Q: The target is a DUF721 domain-containing protein from Thermotogaceae: MKKLSDVLEGLTRHNPFFKQLKLRLVVSDLSGVLGESLARHCRFLAFSNGTVFFACDSDLWLTEARFMSRKIAEKINEKLGEKMVNDVVFRRDRNGDRL

The starting binder is an antibody Fv, numbered sequentially along each chain: VH: QVQLVQSGAEVKKPGASVKVSCKASGYTFTDSAIHWVRQAPGQGLEWMGWILISEGATNYAQKFQGRVTMTRDTSISTAYMELSRLRSDDTAVYYCARFDVYSPRSDNLALDYWGQGTLVTVSS VL: DIQMTQSPSSLSASVGDRVTITCRASQSDSYGLNWYQQKPGKAPKLLIYAASNLQSGVPSRFSGSGSGTDFTLTISSLQPEDFATYYCQQLQFRPVTFGQGTKVEIK

Modelled complex:
């Protein structure tokens, strides 16, 4: 008897829609992707053309997050089981920021 | 053109304090952090700390915690580093250096422009 | 703290030589190391960021490589203006640390 997780893995391997859904599920766990500190200060914005976008609520957290971009991209791809993410970009939040 | 211009050389006695200034031009000062790095004669580079200009947040190397204060005045685009209770082994050239928080190259996370340095000599 | 160990600490070379400087970090660095050039009496100048990216305005004879803990700066054909001290730097972790420097001297 196949577990639901095994069925979902089979579907994501062959269907772009389920790959996108899996990516959204992975990034929805912000603490698992960003670590506890960044997750309290950054939020997911979008995924487009291999780039995941996050917004941070201060220049301090923006600066800290940018040093981790490569590690965060690697972690997202590890959790996906394939390389879907080529880059991770951090921006400042809209209220008093430069978005 | 980005420029960081520092205050002139200083001679101090042990126990005194020194405050070095770093005036920025050619960019939006509040888009940056300023790092302070010193170099004793014939020695390598030693990081002292940084100040995030927009927020005034600071991070000091543990060695200098309690003796260093980094401040800024955004109205004149100037950062300051004050080192108190000076001793002879604080004799060094003190540099300010820019970290661009909003670099067009998001992966360029280096100290891209440096001040000319300020020699502080501590002698009795 | 992350220690940056450069090798060699000094070297003598002639104009036209290929020069290789290495830097080993005591912990893996996912961003990569930065490289700076410092001439006597002058401030450091950024050459390479994130291990391998050439800073704007830096001659293409400079290149960087490496990942994890082992990083290399290469000057493919040494020029008279390249005699200087070179520093690697990590900026990802606190405290920020530099290598001890490598002095490149004229033979």
């Amino acid at each position: 008897m196949k577990k639901l997780s095994d069925v979902l893995e089979g579907l994501t391997r062959h269907n772009p829609f389920f790959k996108q859904l899996k990516l959204r599920l992975v990034v929805s766990d912000l603490s698992g992707v960003l670590g506890e500190s960044l997750a309290r200060h950054c939020r997911f914005l979008a995924f487009s053309n291999g780039t995941v976008f996050f917004a941070c609520d201060s220049d301090l957290w923006l600066t800290e997050a940018r040093f981790m971009s490569r590690k965060i991209a690697e972690k997202i791809n590890e959790k996906l089981g394939e390389k879907m993410v080529n880059d991770v970009v951090f921006r400042r939040d809209r209220n008093g920021d430069r978005l | 053109q980005v420029q960081l211009v520092q205050s002139g050389a200083e001679v101090k006695k042990p126990g005194a304090s020194v405050k070095v200034s770093c005036k920025a031009s050619g960019y939006t000062f509040t888009d940056s952090a300023i790092h302070w790095v010193r170099q004793a004669p014939g020695q390598g580079l030693e990081w002292m700390g940084w100040i995030l200009i927009s927020e005034g947040a600071t991070n000091y190397a543990q060695k200098f915690q309690g003796r260093v204060t980094m401040t800024r005045d955004t109205s004149i685009s100037t950062a300051y580093m004050e080192l108190s209770r000076l001793r002879s082994d604080d004799t060094a050239v003190y540099y300010c250096a820019r970290f661009d928080v909003y670099s067009p190259r998001s992966d360029n996370l280096a100290l891209d422009y440096w001040g000319q340095g300020t020699l502080v000599t501590v002698s009795s | 703290d992350i220690q940056m160990t450069q090798s060699p600490s000094s070297l003598s070379a002639s104009v036209g030589d290929r020069v290789t400087i290495t830097c080993r970090a005591s912990q893996s660095d996912s961003y990569g190391l930065n490289w700076y050039q410092q001439k006597p009496g002058k401030a450091p100048k950024l050459l390479i960021y994130a291990a391998s990216n050439l800073q704007s305005g830096v001659p293409s004879r400079f290149s960087g490589s490496g990942s994890g803990t082992d990083f290399t700066l290469t000057i493919s054909s040494l020029q008279p203006e390249d005699f200087a001290t070179y520093y690697c730097q990590q900026l990802q972790f606190r405290p920020v640390t530099f290598g001890q420097g490598t002095k490149v001297e004229i033979k």

How does it sit?

A: Structures and binding verdicts here are all computed predictions, not measurements. The Fv covers a mostly helical patch. VH Leu52, Ser54, Glu55, Val101 and Tyr102 gather around target Asp59, while VH Phe99 and Leu109 and VL Leu91 and Gln92 surround target Phe67. The binder's backbone hydrogen-bonds to target Arg66 and Arg70.

Q: Compared with this first incumbent, does VL p.Gln92Ser improve binding?

A: No, predicted binding declines. The CDR-L3 glutamine rests against target Phe67. With the shorter serine, the complex cannot be placed reliably, so the cause is unclear.

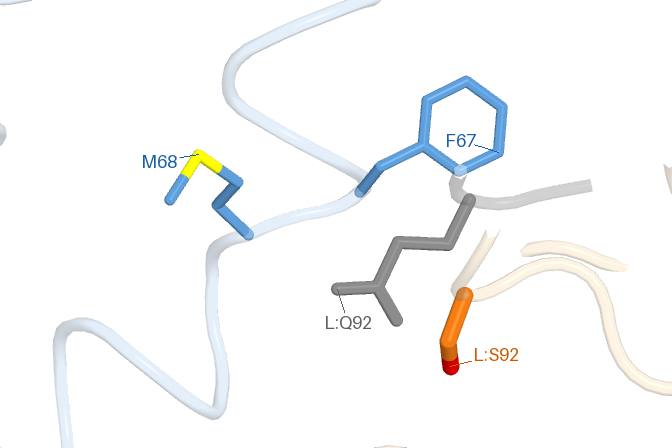
VL p.Gln92Ser near target Phe67 and Met68, with the old side chain gray, the new one orange and target residues blue. Here and below, any dashes link polar atoms that lie close in one sampled model; only those that persist from model to model count as bonds in the text.

Q: Does VL p.Ser30Lys tend to improve or spoil binding?

A: It is predicted to spoil it badly. The CDR-L1 serine touches target Lys71, and the mutant has no dependable pose. A long, positive side chain may be unwelcome beside target Arg70 and Lys71.

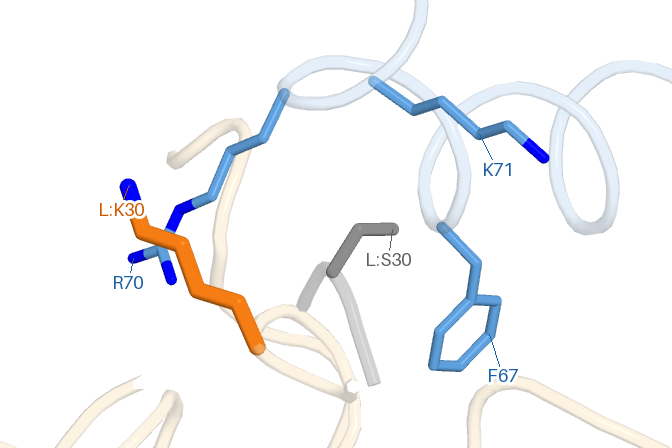
VL p.Ser30Lys, laid onto the earlier pose, with target Phe67, Arg70 and Lys71.

Q: Does the VH p.Tyr102His mutant retain less affinity than the incumbent?

A: No, it is predicted to hold more, and it becomes the incumbent. In CDR-H3, histidine keeps tyrosine's hydrogen bond to target Asp59 and its packing against Asp59 and Leu62, and adds contact with Arg92. Nearby, the VH Arg105 backbone bonds to target Arg66, VH Ser106 switches from Arg66 to target Asp87, and VH Phe99 leaves target Thr63. The smaller polar ring may let the loop settle better.

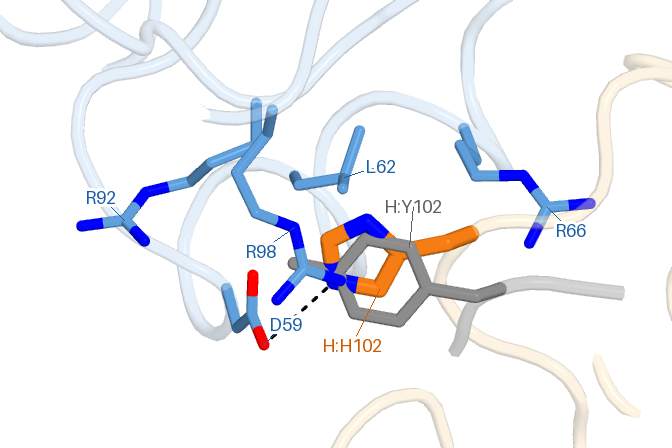
VH p.Tyr102His with target Asp59, Leu62, Arg66 and Arg92.

Q: If the incumbent acquires VH p.Leu52Met, which way does binding move?

A: Probably nowhere; the prediction stays flat. Both hydrophobic side chains lie against target Asp59 and Leu60 from CDR-H2. Contacts gained elsewhere, including VH Trp50 with target Leu60, bring no clear benefit, so leucine stays.

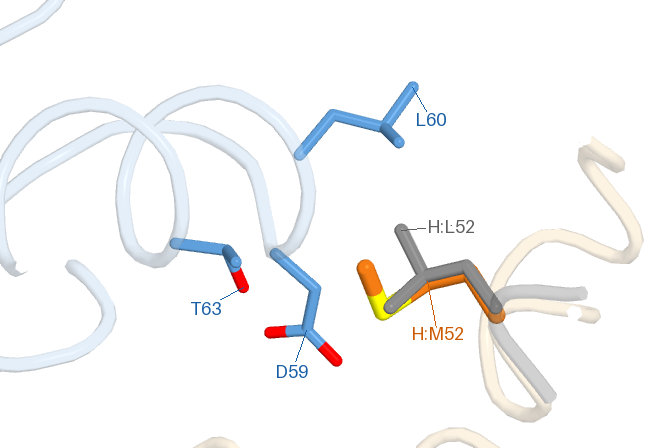
VH p.Leu52Met with target Asp59, Leu60 and Thr63.

Q: Does VH p.Ser106Thr improve on the incumbent?

A: No, modelled binding is on a par. Serine's hydrogen bond to target Asp87 gives way to one from threonine's backbone to target Arg66, and VH Phe99 regains target Thr63. It looks like an even trade, and serine remains.

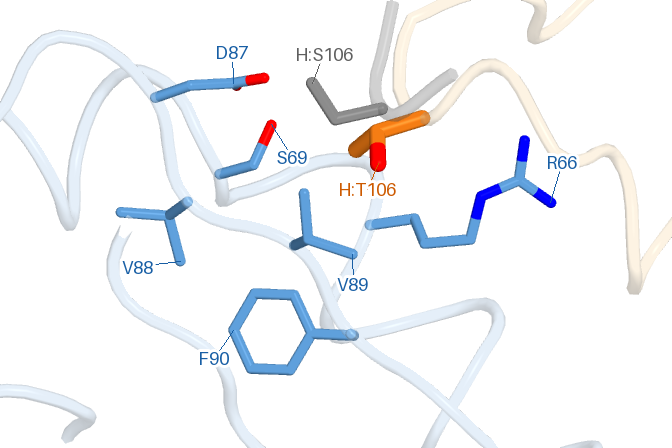
VH p.Ser106Thr with target Arg66, Asp87 and Val88.

Q: Does VL p.Ser30His help or harm binding?

A: It harms predicted binding greatly. In the incumbent, the serine's backbone bonds to target Arg70; with histidine, no trustworthy pose emerges. Since lysine also fares badly here, size may matter more than charge.

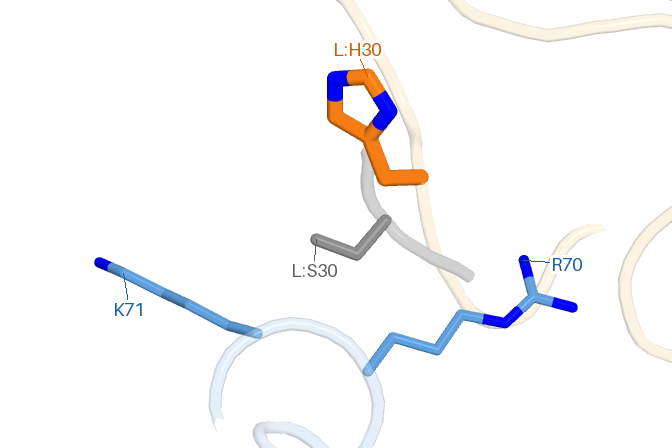
VL p.Ser30His with target Arg70 and Lys71.

Q: Does VH p.Arg105Lys leave less affinity than the incumbent has?

A: Yes, far less is predicted. Arginine bonds to target Arg66 through its backbone, which lysine could also do, yet the mutant finds no convincing placement. Positive charge alone seems insufficient, and the contacts do not explain why.

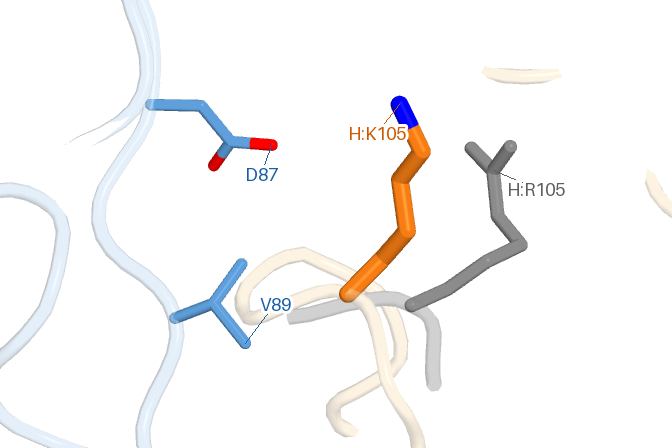
VH p.Arg105Lys with target Asp87 and Val89.

Q: Where would binding go with VH p.Glu55Val?

A: Sharply downward, by the prediction. This CDR-H2 glutamate touches target Asp59 and hydrogen-bonds to its backbone, despite their like charges. Valine removes the repulsion but has no side-chain group for that bond, which may matter more, although the mutant's pose is too uncertain to tell.

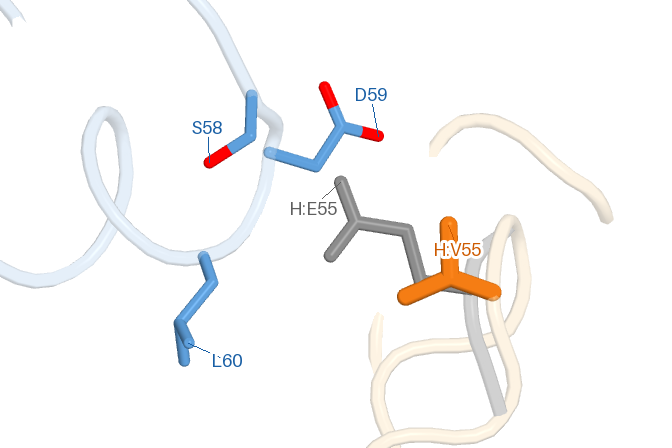
VH p.Glu55Val, laid onto the earlier pose, with target Ser58, Asp59 and Leu60.

Q: Against the incumbent, does VL p.Pro95His improve binding?

A: Yes, predicted binding improves, and this substitution joins VH His102 in the incumbent. Neither proline nor histidine holds a steady target contact. However, nearby VL Phe93 gains packing against target Leu60, Thr63 and Glu64, while VH Val101 and His102 lose theirs with target Leu62, and His102 also with Asp59. Replacing the rigid proline plausibly lets CDR-L3 present its aromatic ring better.

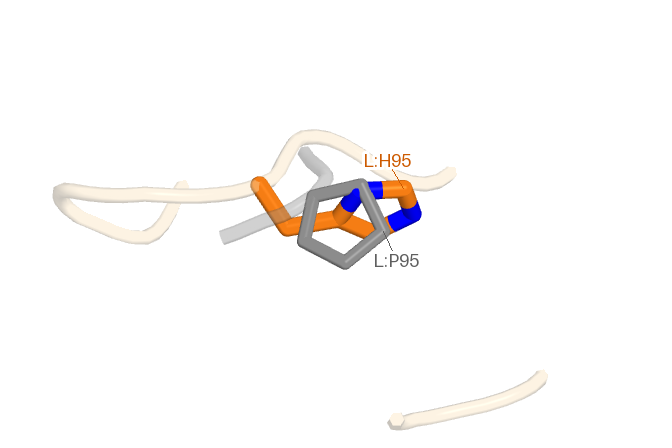
VL p.Pro95His, with no target residue close enough to draw.

Q: Does VH p.Ser54His tend to strengthen or weaken binding?

A: It seems to do neither in the model. Serine's hydrogen bond to target Asp59 is exchanged for histidine's contact with target Arg92, and VH Glu55 loses its bond to the target Leu60 backbone. These may cancel out; serine stays.

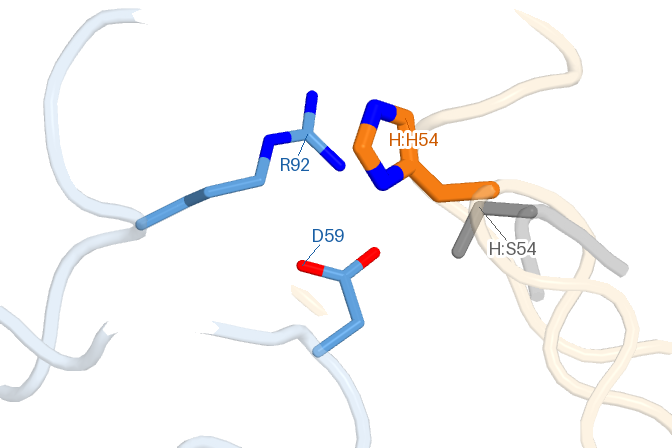
VH p.Ser54His with target Asp59 and Arg92.

Q: Does the VH p.Ser103Pro mutant hold less affinity than the incumbent?

A: Yes, it is expected to hold less. Serine only grazes target Arg66, whereas proline sits against it, and other CDR-H3 residues add packing. But the VH Arg105 backbone loses its bond to Arg66, suggesting that stiffening the loop costs more than the packing repays.

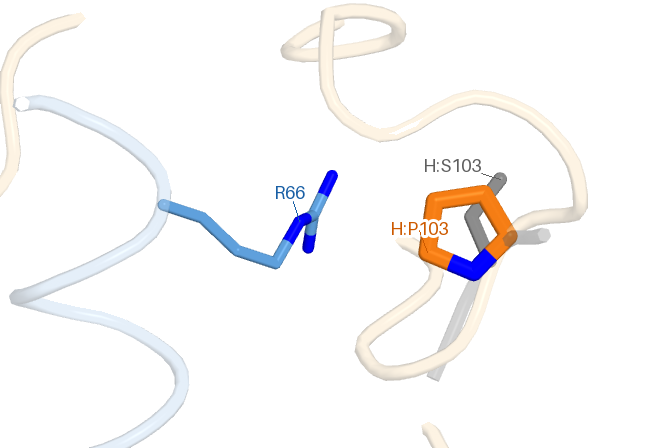
VH p.Ser103Pro with target Arg66.

Q: Suppose the incumbent takes VL p.Gln92Ile. Which way does binding move?

A: Most likely far downward, as modelled. Glutamine now just brushes target Phe67, and isoleucine makes no lasting contact. Despite gains elsewhere, VH Phe99 comes off target Phe67 and VL Phe93 off target Leu60. The branched side chain may disturb how those rings sit.

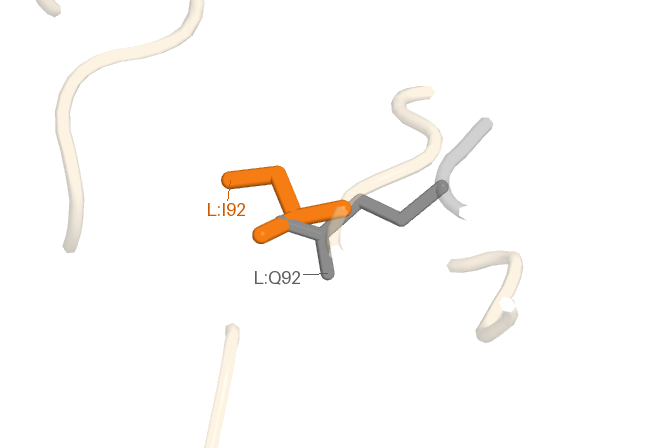
VL p.Gln92Ile, with the old binder laid onto the new pose and no target residue near enough to draw.

Q: Does VL p.Leu91Ser bind better than the incumbent?

A: No, computed binding declines. Serine still touches target Phe67, and VH Phe99 picks up target Thr63, but a small polar side chain probably covers the Phe67 ring less well than leucine does.

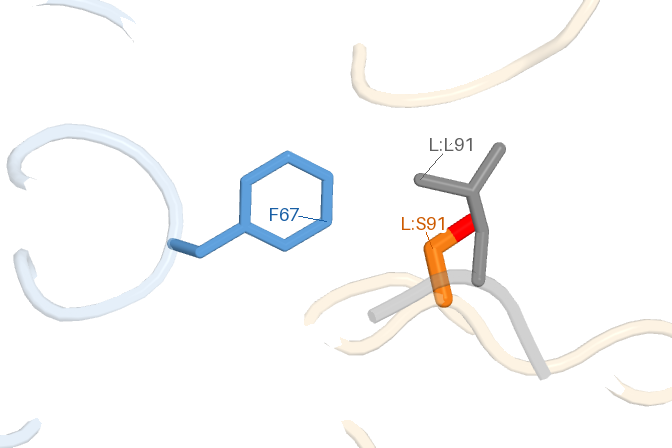
VL p.Leu91Ser with target Phe67.

Q: Does VH p.His102Lys tend to improve or spoil binding?

A: It tends to spoil predicted binding. Lysine forms a salt bridge with target Asp59, replacing histidine's hydrogen bond there and its contact with target Arg92. With tyrosine also behind histidine, a compact polar ring seems to suit this spot better than a larger ring or a flexible charge.

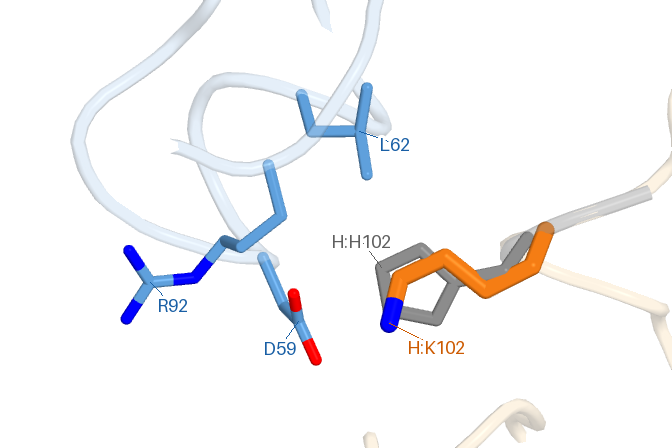
VH p.His102Lys with target Asp59, Leu62 and Arg92.

Q: Does the VL p.Gln92Gly mutant retain less affinity?

A: No, predicted affinity is about the same, and glutamine is kept. Both residues only skim target Phe67. The glutamine side chain thus looks dispensable in this incumbent, and shortness alone is a doubtful explanation for serine's earlier result.

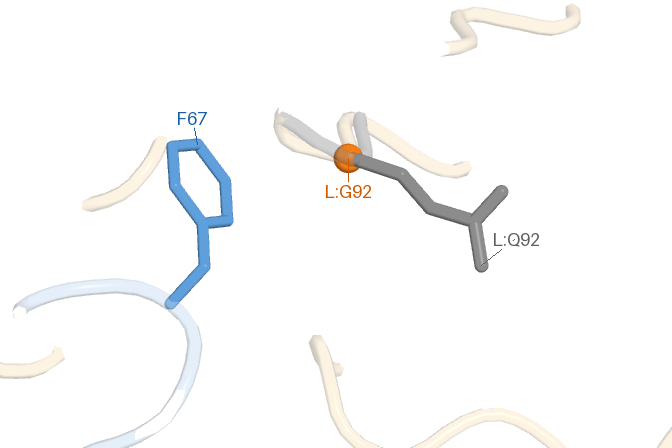
VL p.Gln92Gly with target Phe67.

Q: If the incumbent acquires VH p.Val101Thr, where does binding go?

A: Probably nowhere; it stays level in the model. The similarly shaped threonine preserves the backbone bond to target Arg66 but loses valine's packing against target Asp59, while VH His102 shifts from target Arg92 to Leu62. Valine remains.

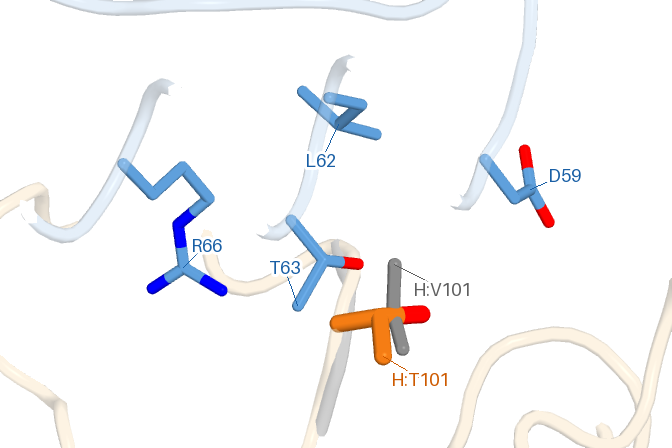
VH p.Val101Thr with target Asp59, Leu62, Thr63 and Arg66.

Q: Which design comes out best overall?

A: The one carrying VH p.Tyr102His/VL p.Pro95His. It is predicted to bind far better than the start, with moderate confidence in its modelled interface.

Its sequence is: VH: QVQLVQSGAEVKKPGASVKVSCKASGYTFTDSAIHWVRQAPGQGLEWMGWILISEGATNYAQKFQGRVTMTRDTSISTAYMELSRLRSDDTAVYYCARFDVHSPRSDNLALDYWGQGTLVTVSS VL: DIQMTQSPSSLSASVGDRVTITCRASQSDSYGLNWYQQKPGKAPKLLIYAASNLQSGVPSRFSGSGSGTDFTLTISSLQPEDFATYYCQQLQFRHVTFGQGTKVEIK

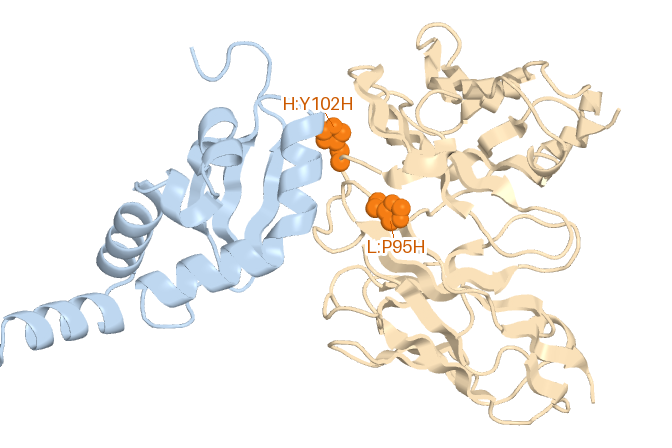
The whole final complex, with the target pale blue, the binder pale orange and side chains that differ from the start as orange spheres.

Q: What does this target want from a binder?

A: The predictions favor hydrophobic cover for target Phe67, supplied by VH Phe99 and Leu109 and VL Leu91 and Phe93, with Phe93 also reaching target Leu60, Thr63 and Glu64. Around target Asp59 they favor hydrogen-bonding partners, notably glutamate at VH 55 and histidine at VH 102. Target Arg66 is held by the CDR-H3 backbone, so loop shape appears important, as it does in CDR-L3, where histidine is preferred to proline at VL 95 without steadily touching the target.

They tolerate methionine at VH 52, histidine at VH 54, threonine at VH 101 or 106, and glycine at VL 92. They argue against bulky residues at VL 30, serine at VL 91, serine or isoleucine at VL 92, valine at VH 55, proline at VH 103, and lysine at VH 102 or 105.